User: What is the target?

Expert: It is an acyl-CoA thioester hydrolase from Pseudomonadota, or possibly one domain of it. The binder is a nanobody.

User: Here is the target: MPQAPNWDRPAPFTMDFSVNSSHIDGIGHVNNAVYVDWCQQAGWSHSLALDLNLEDYRRLDAAMVIRRADYDYILSAYVGQECVMGTWLTASDGKLIMERQFQLQRKIDGKTLLRATWQLVSVRMSNGKPRRMPPEFIHRYGQAVVSTPQQF

And the starting nanobody: QVQLQESGGGLVQAGGSLRLSCATSTHNLDLYVMAWFRQAPGKEREFVAVLWGNGIVTDYANSVKNRFTISRDNAKNTVYLQMNSLKPEDTAVYYCAAQKSGKSPFFFLQFDNWGQGTQVTVSS

Folding the sequences together gives this model.
Amino acid sequence: MPQAPNWDRPAPFTMDFSVNSSHIDGIGHVNNAVYVDWCQQAGWSHSLALDLNLEDYRRLDAAMVIRRADYDYILSAYVGQECVMGTWLTASDGKLIMERQFQLQRKIDGKTLLRATWQLVSVRMSNGKPRRMPPEFIHRYGQAVVSTPQQF
Amino acid sequence: QVQLQESGGGLVQAGGSLRLSCATSTHNLDLYVMAWFRQAPGKEREFVAVLWGNGIVTDYANSVKNRFTISRDNAKNTVYLQMNSLKPEDTAVYYCAAQKSGKSPFFFLQFDNWGQGTQVTVSS
Repeated sequence: MPQAPNWDRPAPFTMDFSVNSSHIDGIGHVNNAVYVDWCQQAGWSHSLALDLNLEDYRRLDAAMVIRRADYDYILSAYVGQECVMGTWLTASDGKLIMERQFQLQRKIDGKTLLRATWQLVSVRMSNGKPRRMPPEFIHRYGQAVVSTPQQF
Repeated sequence: QVQLQESGGGLVQAGGSLRLSCATSTHNLDLYVMAWFRQAPGKEREFVAVLWGNGIVTDYANSVKNRFTISRDNAKNTVYLQMNSLKPEDTAVYYCAAQKSGKSPFFFLQFDNWGQGTQVTVSS
């Protein structure tokens, strides 16, 4: 029987994914690169839901980019399985750094397939160099942080 | 490195439609972020539309939102740009671009594979 998602944190932004044959490596398991791509799609979709799209990034000459990423591959997925990715912004310093977490669950049994953490840095889109978050990033992303920001 | 070939450009009257195609050399579009850019004479290349590998996540430049649609056909390994309600301001060379997924999350301007472009001319 399907089970309700058991999320690590309340109120994730969620995105559904179906495993199909294009996702499978030669051994018959989902290629780990597919999970990395799903994290990126979920993170991007979350930014869109916060009204920050590519034209906004260009206008502000700012983007949040990965400085470090940790992926913990817990269980394999197979063709025909339905999955849900949950993601949270878990911290923002309102200046340069944000953190984001991911949890991928299989819908039929509620098992966690992957956990991931990103450390994100604000950069100038035109040259890739660090820059302070524009006020719009502070406002839009800051409203989405699941836990109350803590002093660093 | 994926190879990209655009087609479908041409001359069209304002208010008309065109569909651009980007044939790709990959056998798995799910591994790529695909995009369309355009460049008018004397202007910098500008973003038009982007599509993530699962075909669900898209984004558009504000100037083309609700008029242009990016899509794909996995069986043909081809990406499309449907352009409706064309305006003279849409006149440009249109380029297909690709980036392998996982290379630049949240940083969408670092496409490393480009087609040669197809000319779209919209007459008034």

Where is the site?

Expert: On a mostly helical surface, with polar target residues such as S22, D37 and Q41 and hydrophobic ones such as M15, W44 and L54. Numbering is sequential along each chain, without an antibody scheme. Every structure and outcome here comes from prediction, not laboratory measurement.

User: Taking the start as the working design, give me a call on W52→F/F108→K: keep, cut or indifferent?

Expert: Cut; predicted binding worsens. The binder's W52, in CDR2, lies against target Q40 and Q41, and F108, in CDR3, against target W44, L54 and Y57. The mutant cannot be placed reliably. Lysine's charge may suit that hydrophobic patch poorly, but neither replacement is tested alone.

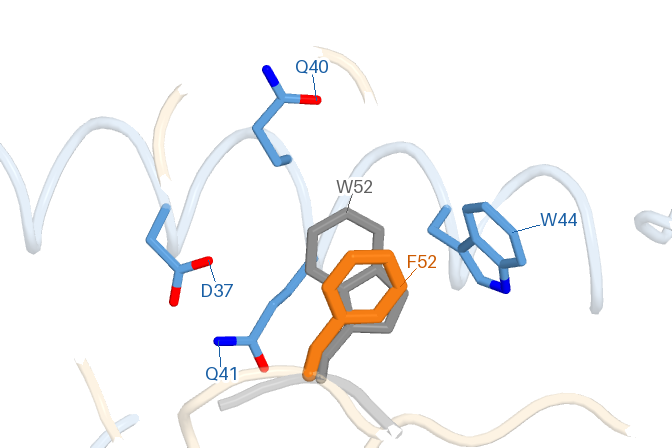
W52→F near target D37, Q40, Q41 and W44, with the old side chain gray, the new one orange and target residues blue. Here and below, any dashes link polar atoms that lie close in one sampled model; a bond that most other predictions lack is treated as absent in the text.

User: Does W52→Y/G102→H/P105→H gain or lose affinity?

Expert: It loses predicted affinity, and its placement is uncertain. Besides altering the ring at 52, it puts histidines in CDR3, where G102's backbone hydrogen-bonds to target Q40 and P105 touches target I66. Replacing glycine and proline could reshape the loop.

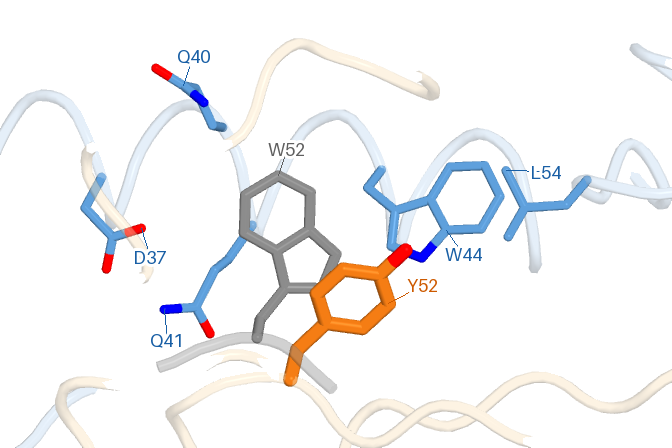
W52→Y near target Q40, Q41 and W44.

User: Suppose V57→L/F108→L is introduced. What happens?

Expert: Predicted binding improves greatly, and this becomes the working design. In CDR2, V57 touches only target M15, while the longer leucine also reaches Q41, S45 and L48. L108 keeps target W44 and L54 but gives up Y57. The binder's D30, N54 and G102 gain hydrogen bonds, though L109 leaves target M125. Fuller packing at 57 plausibly helps, but the credit belongs to the pair.

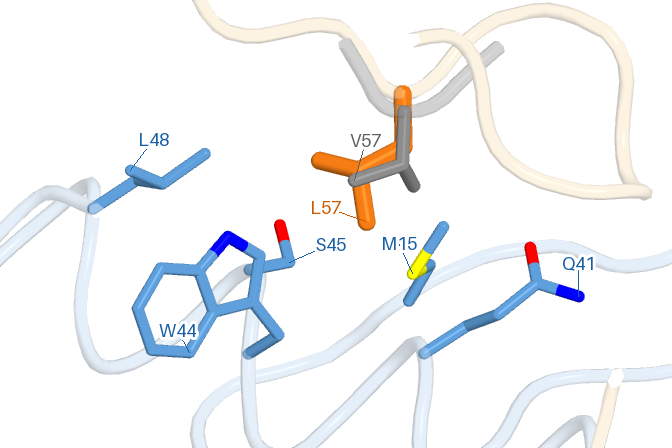
V57→L among target M15, Q41, S45 and L48.

User: With N54→T, does the binder hold on any differently?

Expert: Yes, its modelled hold weakens. CDR2's N54 packs against target Q41 and hydrogen-bonds to it through side chain and backbone. Threonine still bonds to Q41 but loses the packing and backbone link. The binder shifts, finding other contacts while its N28 loses a hydrogen bond to target S22. The shorter, branched side chain seems a poorer fit.

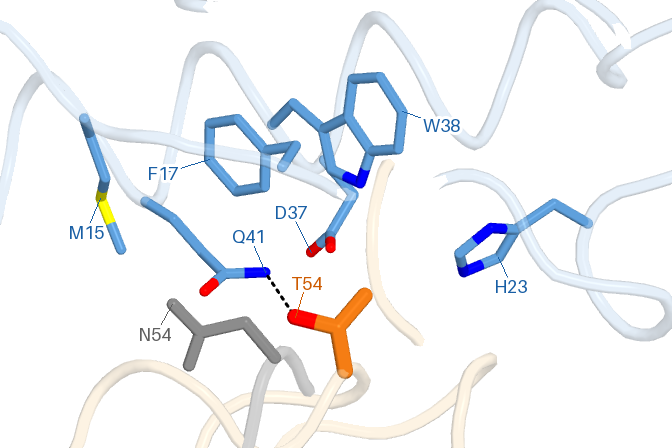
N54→T near target H23, D37 and Q41.

User: Estimate whether S101→A improves, impairs or maintains binding.

Expert: It likely impairs it. CDR3's S101 rests against target D37, which alanine, lacking the hydroxyl, only grazes. The binder's F107 gains packing on target W44 and Y57, but the backbones of its N54 and G102 lose hydrogen bonds to target Q41 and D37, and its D59 leaves target N53. Those losses may be the cost in this setting.

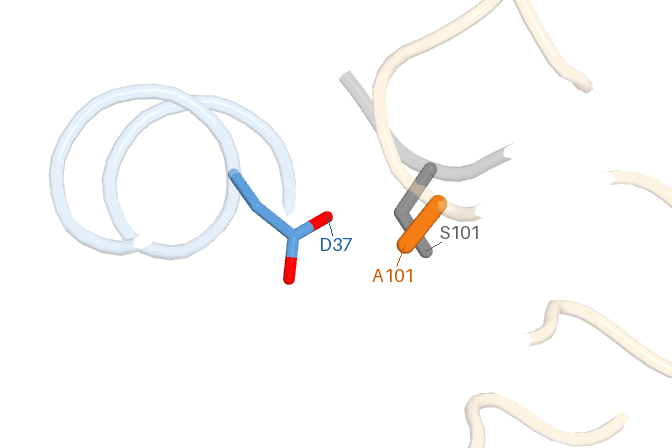
S101→A beside target D37.

User: What is your call on S101→Q/S104→P?

Expert: Cut; predicted binding falls sharply, with no dependable placement. The binder's S101 sits against target D37, while S104 just brushes target Q40, V65 and I66. Glutamine may crowd the interface, or proline may constrain CDR3 unfavorably.

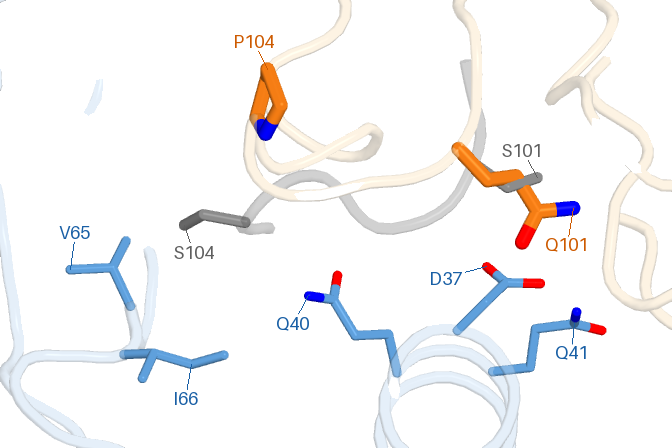
S101→Q/S104→P laid onto the earlier design's pose, near target D37, Q40, V65 and I66.

User: Tell me whether L31→R/W52→F/G53→S gains or loses affinity.

Expert: It gains predicted affinity and becomes the working design. CDR1's L31 has no steady partner, whereas arginine reaches target V34. F52 keeps the tryptophan's contacts with target Q41 and W44. G53 hardly meets the target, but serine's hydroxyl suits this polar spot, and S53 hydrogen-bonds to target D37 and Q41. The binder's F106 and F107 gain hydrophobic contacts, while the N54 and G102 backbone bonds and D59's contact with target N53 go. No single replacement can be credited.

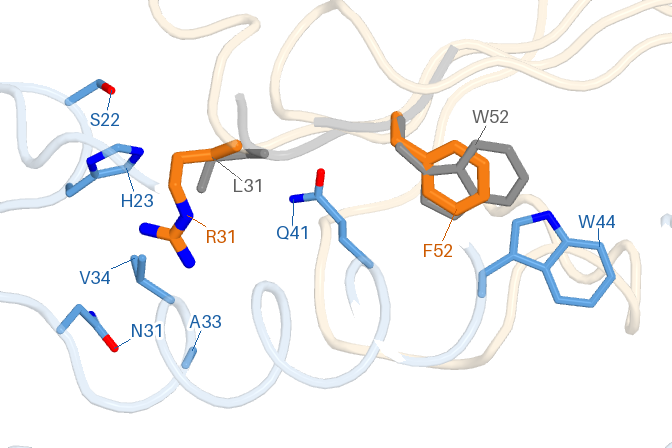
W52→F and L31→R with target S22, H23, V34, Q41 and W44.

User: What would D59→E/S101→Y/L109→I do to binding?

Expert: It would probably weaken. At the end of CDR2, E59 keeps the aspartate's hydrogen bond to the target L54 backbone, adds one to W44 and packs against L54. Y101 touches target V34 as well as D37, apparently displacing the binder's R31, which bonds to the target S22 backbone instead. I109 loses the leucine's faint contacts. The contacts do not clearly explain the decline.

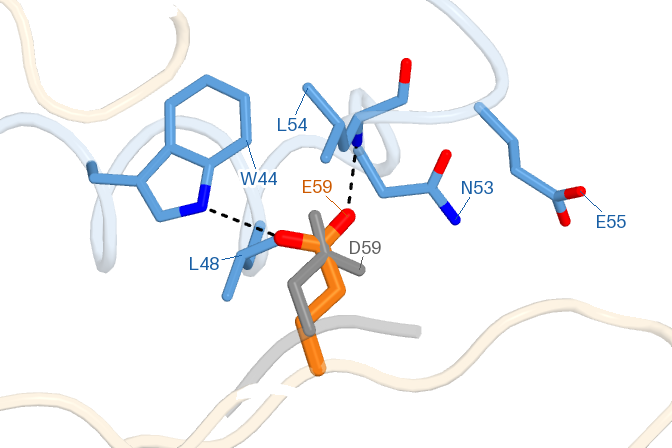
D59→E near target W44, L48 and L54.

User: If we swap S101→A into the current working design, does its hold change?

Expert: Yes, it is predicted to hold better, and this mutant becomes the working design. Alanine rests against target D37 as serine does, so contacts alone do not explain the gain. The background differs from before: S53 now bonds to D37, perhaps making the hydroxyl at 101 dispensable, and the contacts this replacement cost earlier are already gone.

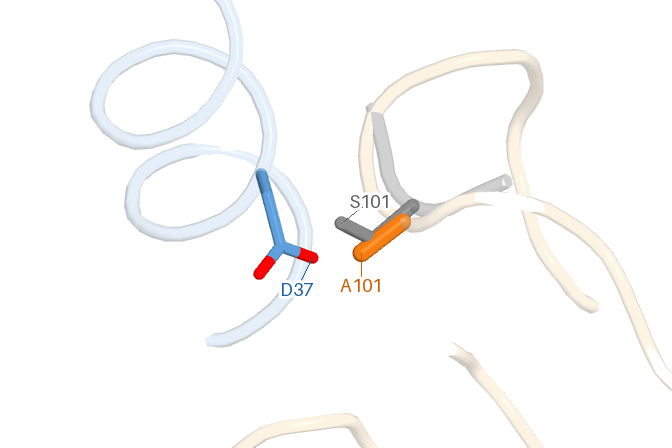
S101→A beside target D37.

User: What is your estimate for D59→T/A101→H/F107→Y?

Expert: It likely impairs binding severely, and no trustworthy pose emerges. The binder's D59 bonds to the target L54 backbone, A101 meets target D37, and F107 nestles among target W44, Y57, A63 and V65. Threonine may fall short, histidine may crowd, or tyrosine may bury a hydroxyl in hydrophobic surroundings.

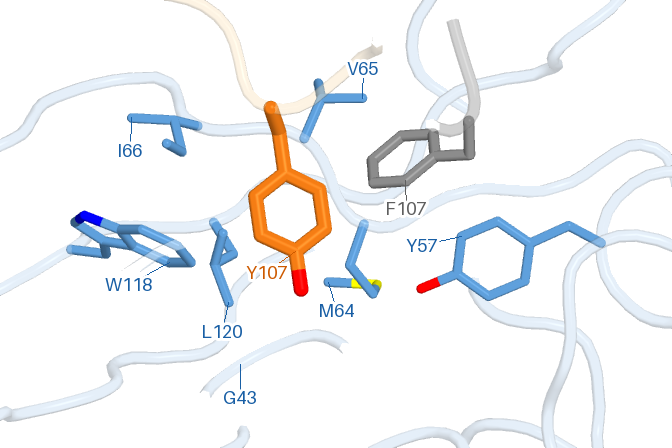
F107→Y laid onto the earlier design's pose, near target Y57, M64, V65 and I66.

User: Keep, cut or indifferent on D30→H/L57→Y/L109→F?

Expert: Cut; computed binding is far worse, and the pose is unresolved. CDR1's D30 hydrogen-bonds to target N20 and S22, L57 fits against target M15, Q41 and S45, and L109 skims target L54 and R58. Losing the carboxylate could matter, as could forcing a ring into leucine's space.

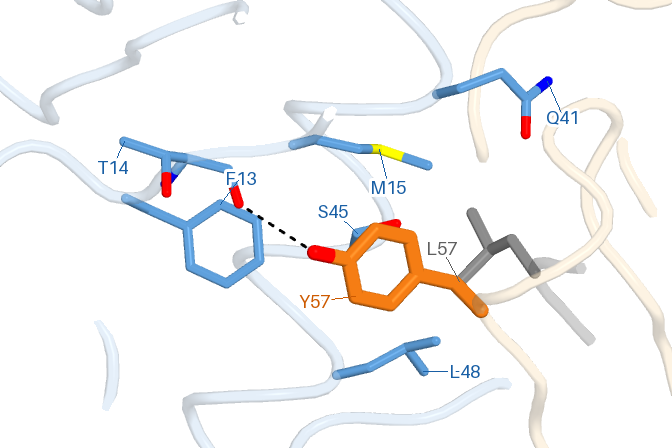
L57→Y near target M15, Q41, S45 and L48.

User: Does affinity rise or fall with N28→R/N54→Y?

Expert: Predicted affinity falls a long way. In CDR1, arginine keeps N28's bond to the target S22 backbone but loses the side-chain bond and packing. Y54 abandons target Q41 for H23, V34 and D37. Despite new contacts elsewhere, the binder's D30 loses target N20 and its R31 loses target V34. The large side chains seem to disrupt a close polar network.

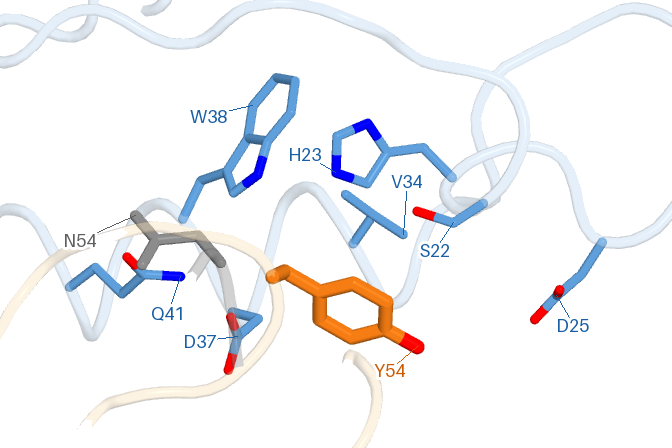
N54→Y, with the old binder laid onto the new pose, near target H23, V34, D37 and Q41.

User: Suppose we introduce F52→H/G102→L/F106→D. What follows?

Expert: Binding would probably weaken greatly; the mutant has no convincing placement. The binder's F52 and F106 both lean on target W44, so polar replacements could strip away hydrophobic packing. G102 lies close to target A33, V36, D37 and Q40, where leucine may lack room.

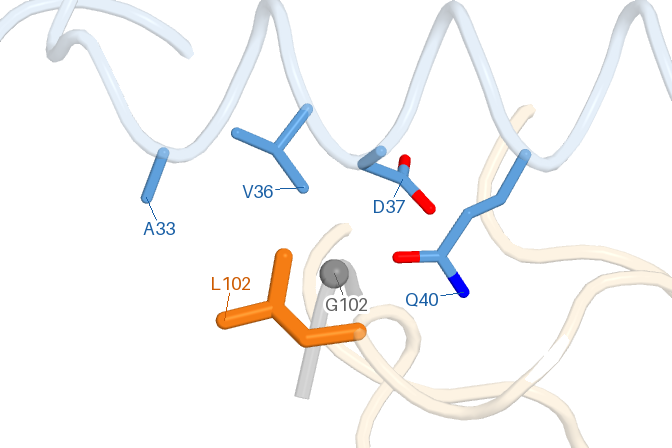
G102→L near target A33, V36, D37 and Q40.

User: Does S104→K/F106→W hold on any differently?

Expert: Not really; predicted binding is about the same, so the working design stays. K104 only brushes target Q40, as serine does, and W106 covers target W44 and L54 like phenylalanine. These CDR3 positions appear to accept the extra bulk without profiting from it.

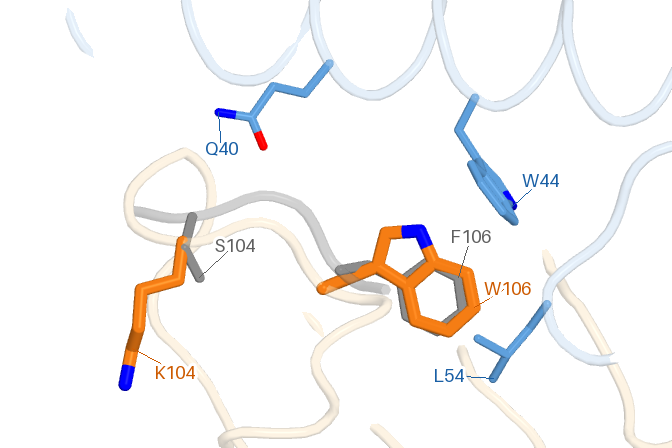
F106→W and S104→K with target Q40, W44 and L54.

User: Would F52→N/N54→H improve, impair or maintain binding?

Expert: It likely impairs it badly, leaving the pose in doubt. The binder loses the ring lying against target Q41 and W44, and the amide bonded to Q41. Histidine can hydrogen-bond too, but its different shape may not fit.

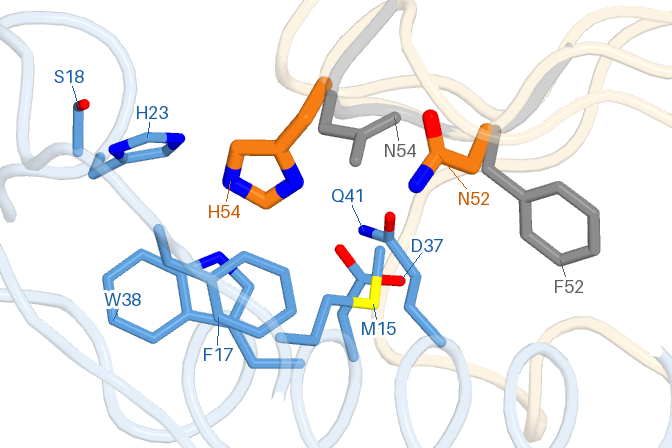
N54→H/F52→N laid onto the earlier design's pose, near target M15, H23, D37 and Q41.

User: And your call on R31→S/F52→I/P105→I?

Expert: Cut; predicted binding drops steeply, with no reliable pose. The binder's R31 spans target S22, H23 and V34, probably beyond serine's reach. Isoleucine lacks F52's flat face for target Q41 and W44. P105 only grazes target Q40, but may shape CDR3. Their separate effects are unknown.

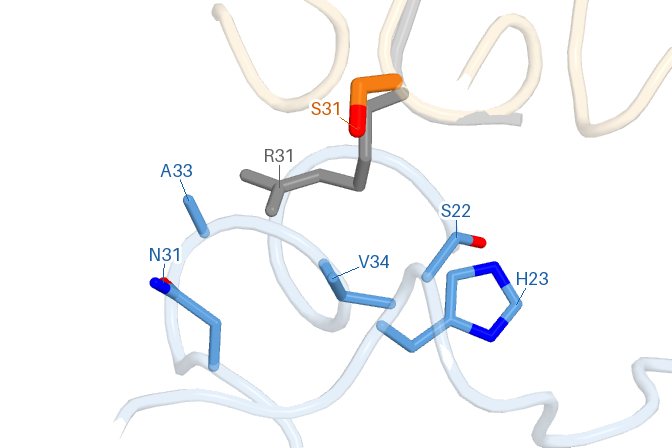
R31→S laid onto the earlier design's pose, near target S22, H23 and V34.

User: Which design comes out best overall?

Expert: The one carrying L31→R/W52→F/G53→S/V57→L/S101→A/F108→L. It is predicted to bind far better than the start, with a confidently modelled interface.

Its sequence is: QVQLQESGGGLVQAGGSLRLSCATSTHNLDRYVMAWFRQAPGKEREFVAVLFSNGILTDYANSVKNRFTISRDNAKNTVYLQMNSLKPEDTAVYYCAAQKAGKSPFFLLQFDNWGQGTQVTVSS

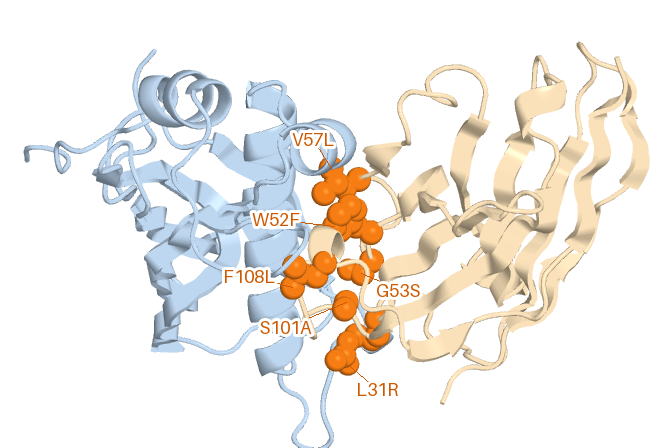
The whole final complex, with the target pale blue, the binder pale orange and side chains that differ from the start as orange spheres.

User: So what does this target want from a binder?

Expert: The predictions favor compact hydrogen-bonding side chains on the polar part of the site: binder N28 and D30 around target S22, and S53 and N54 around target Q41, with S53 also reaching D37. Binder D59 bonds to the target L54 backbone, and the long R31 covers target S22, H23 and V34.

They also favor hydrophobic packing: aromatic rings at binder 52, 106 and 107 around target W44, leucine at 57 against target M15, and leucine at 108. Small residues suit 101 and 102, with alanine preferred at 101 only in the later background.

They disfavor threonine at 54, and mutants that put bulk at 54, 101 or 102, charge at 106 or 108, or polar or aliphatic residues at 52. Most of those replacements come in combination, so each warning is tentative.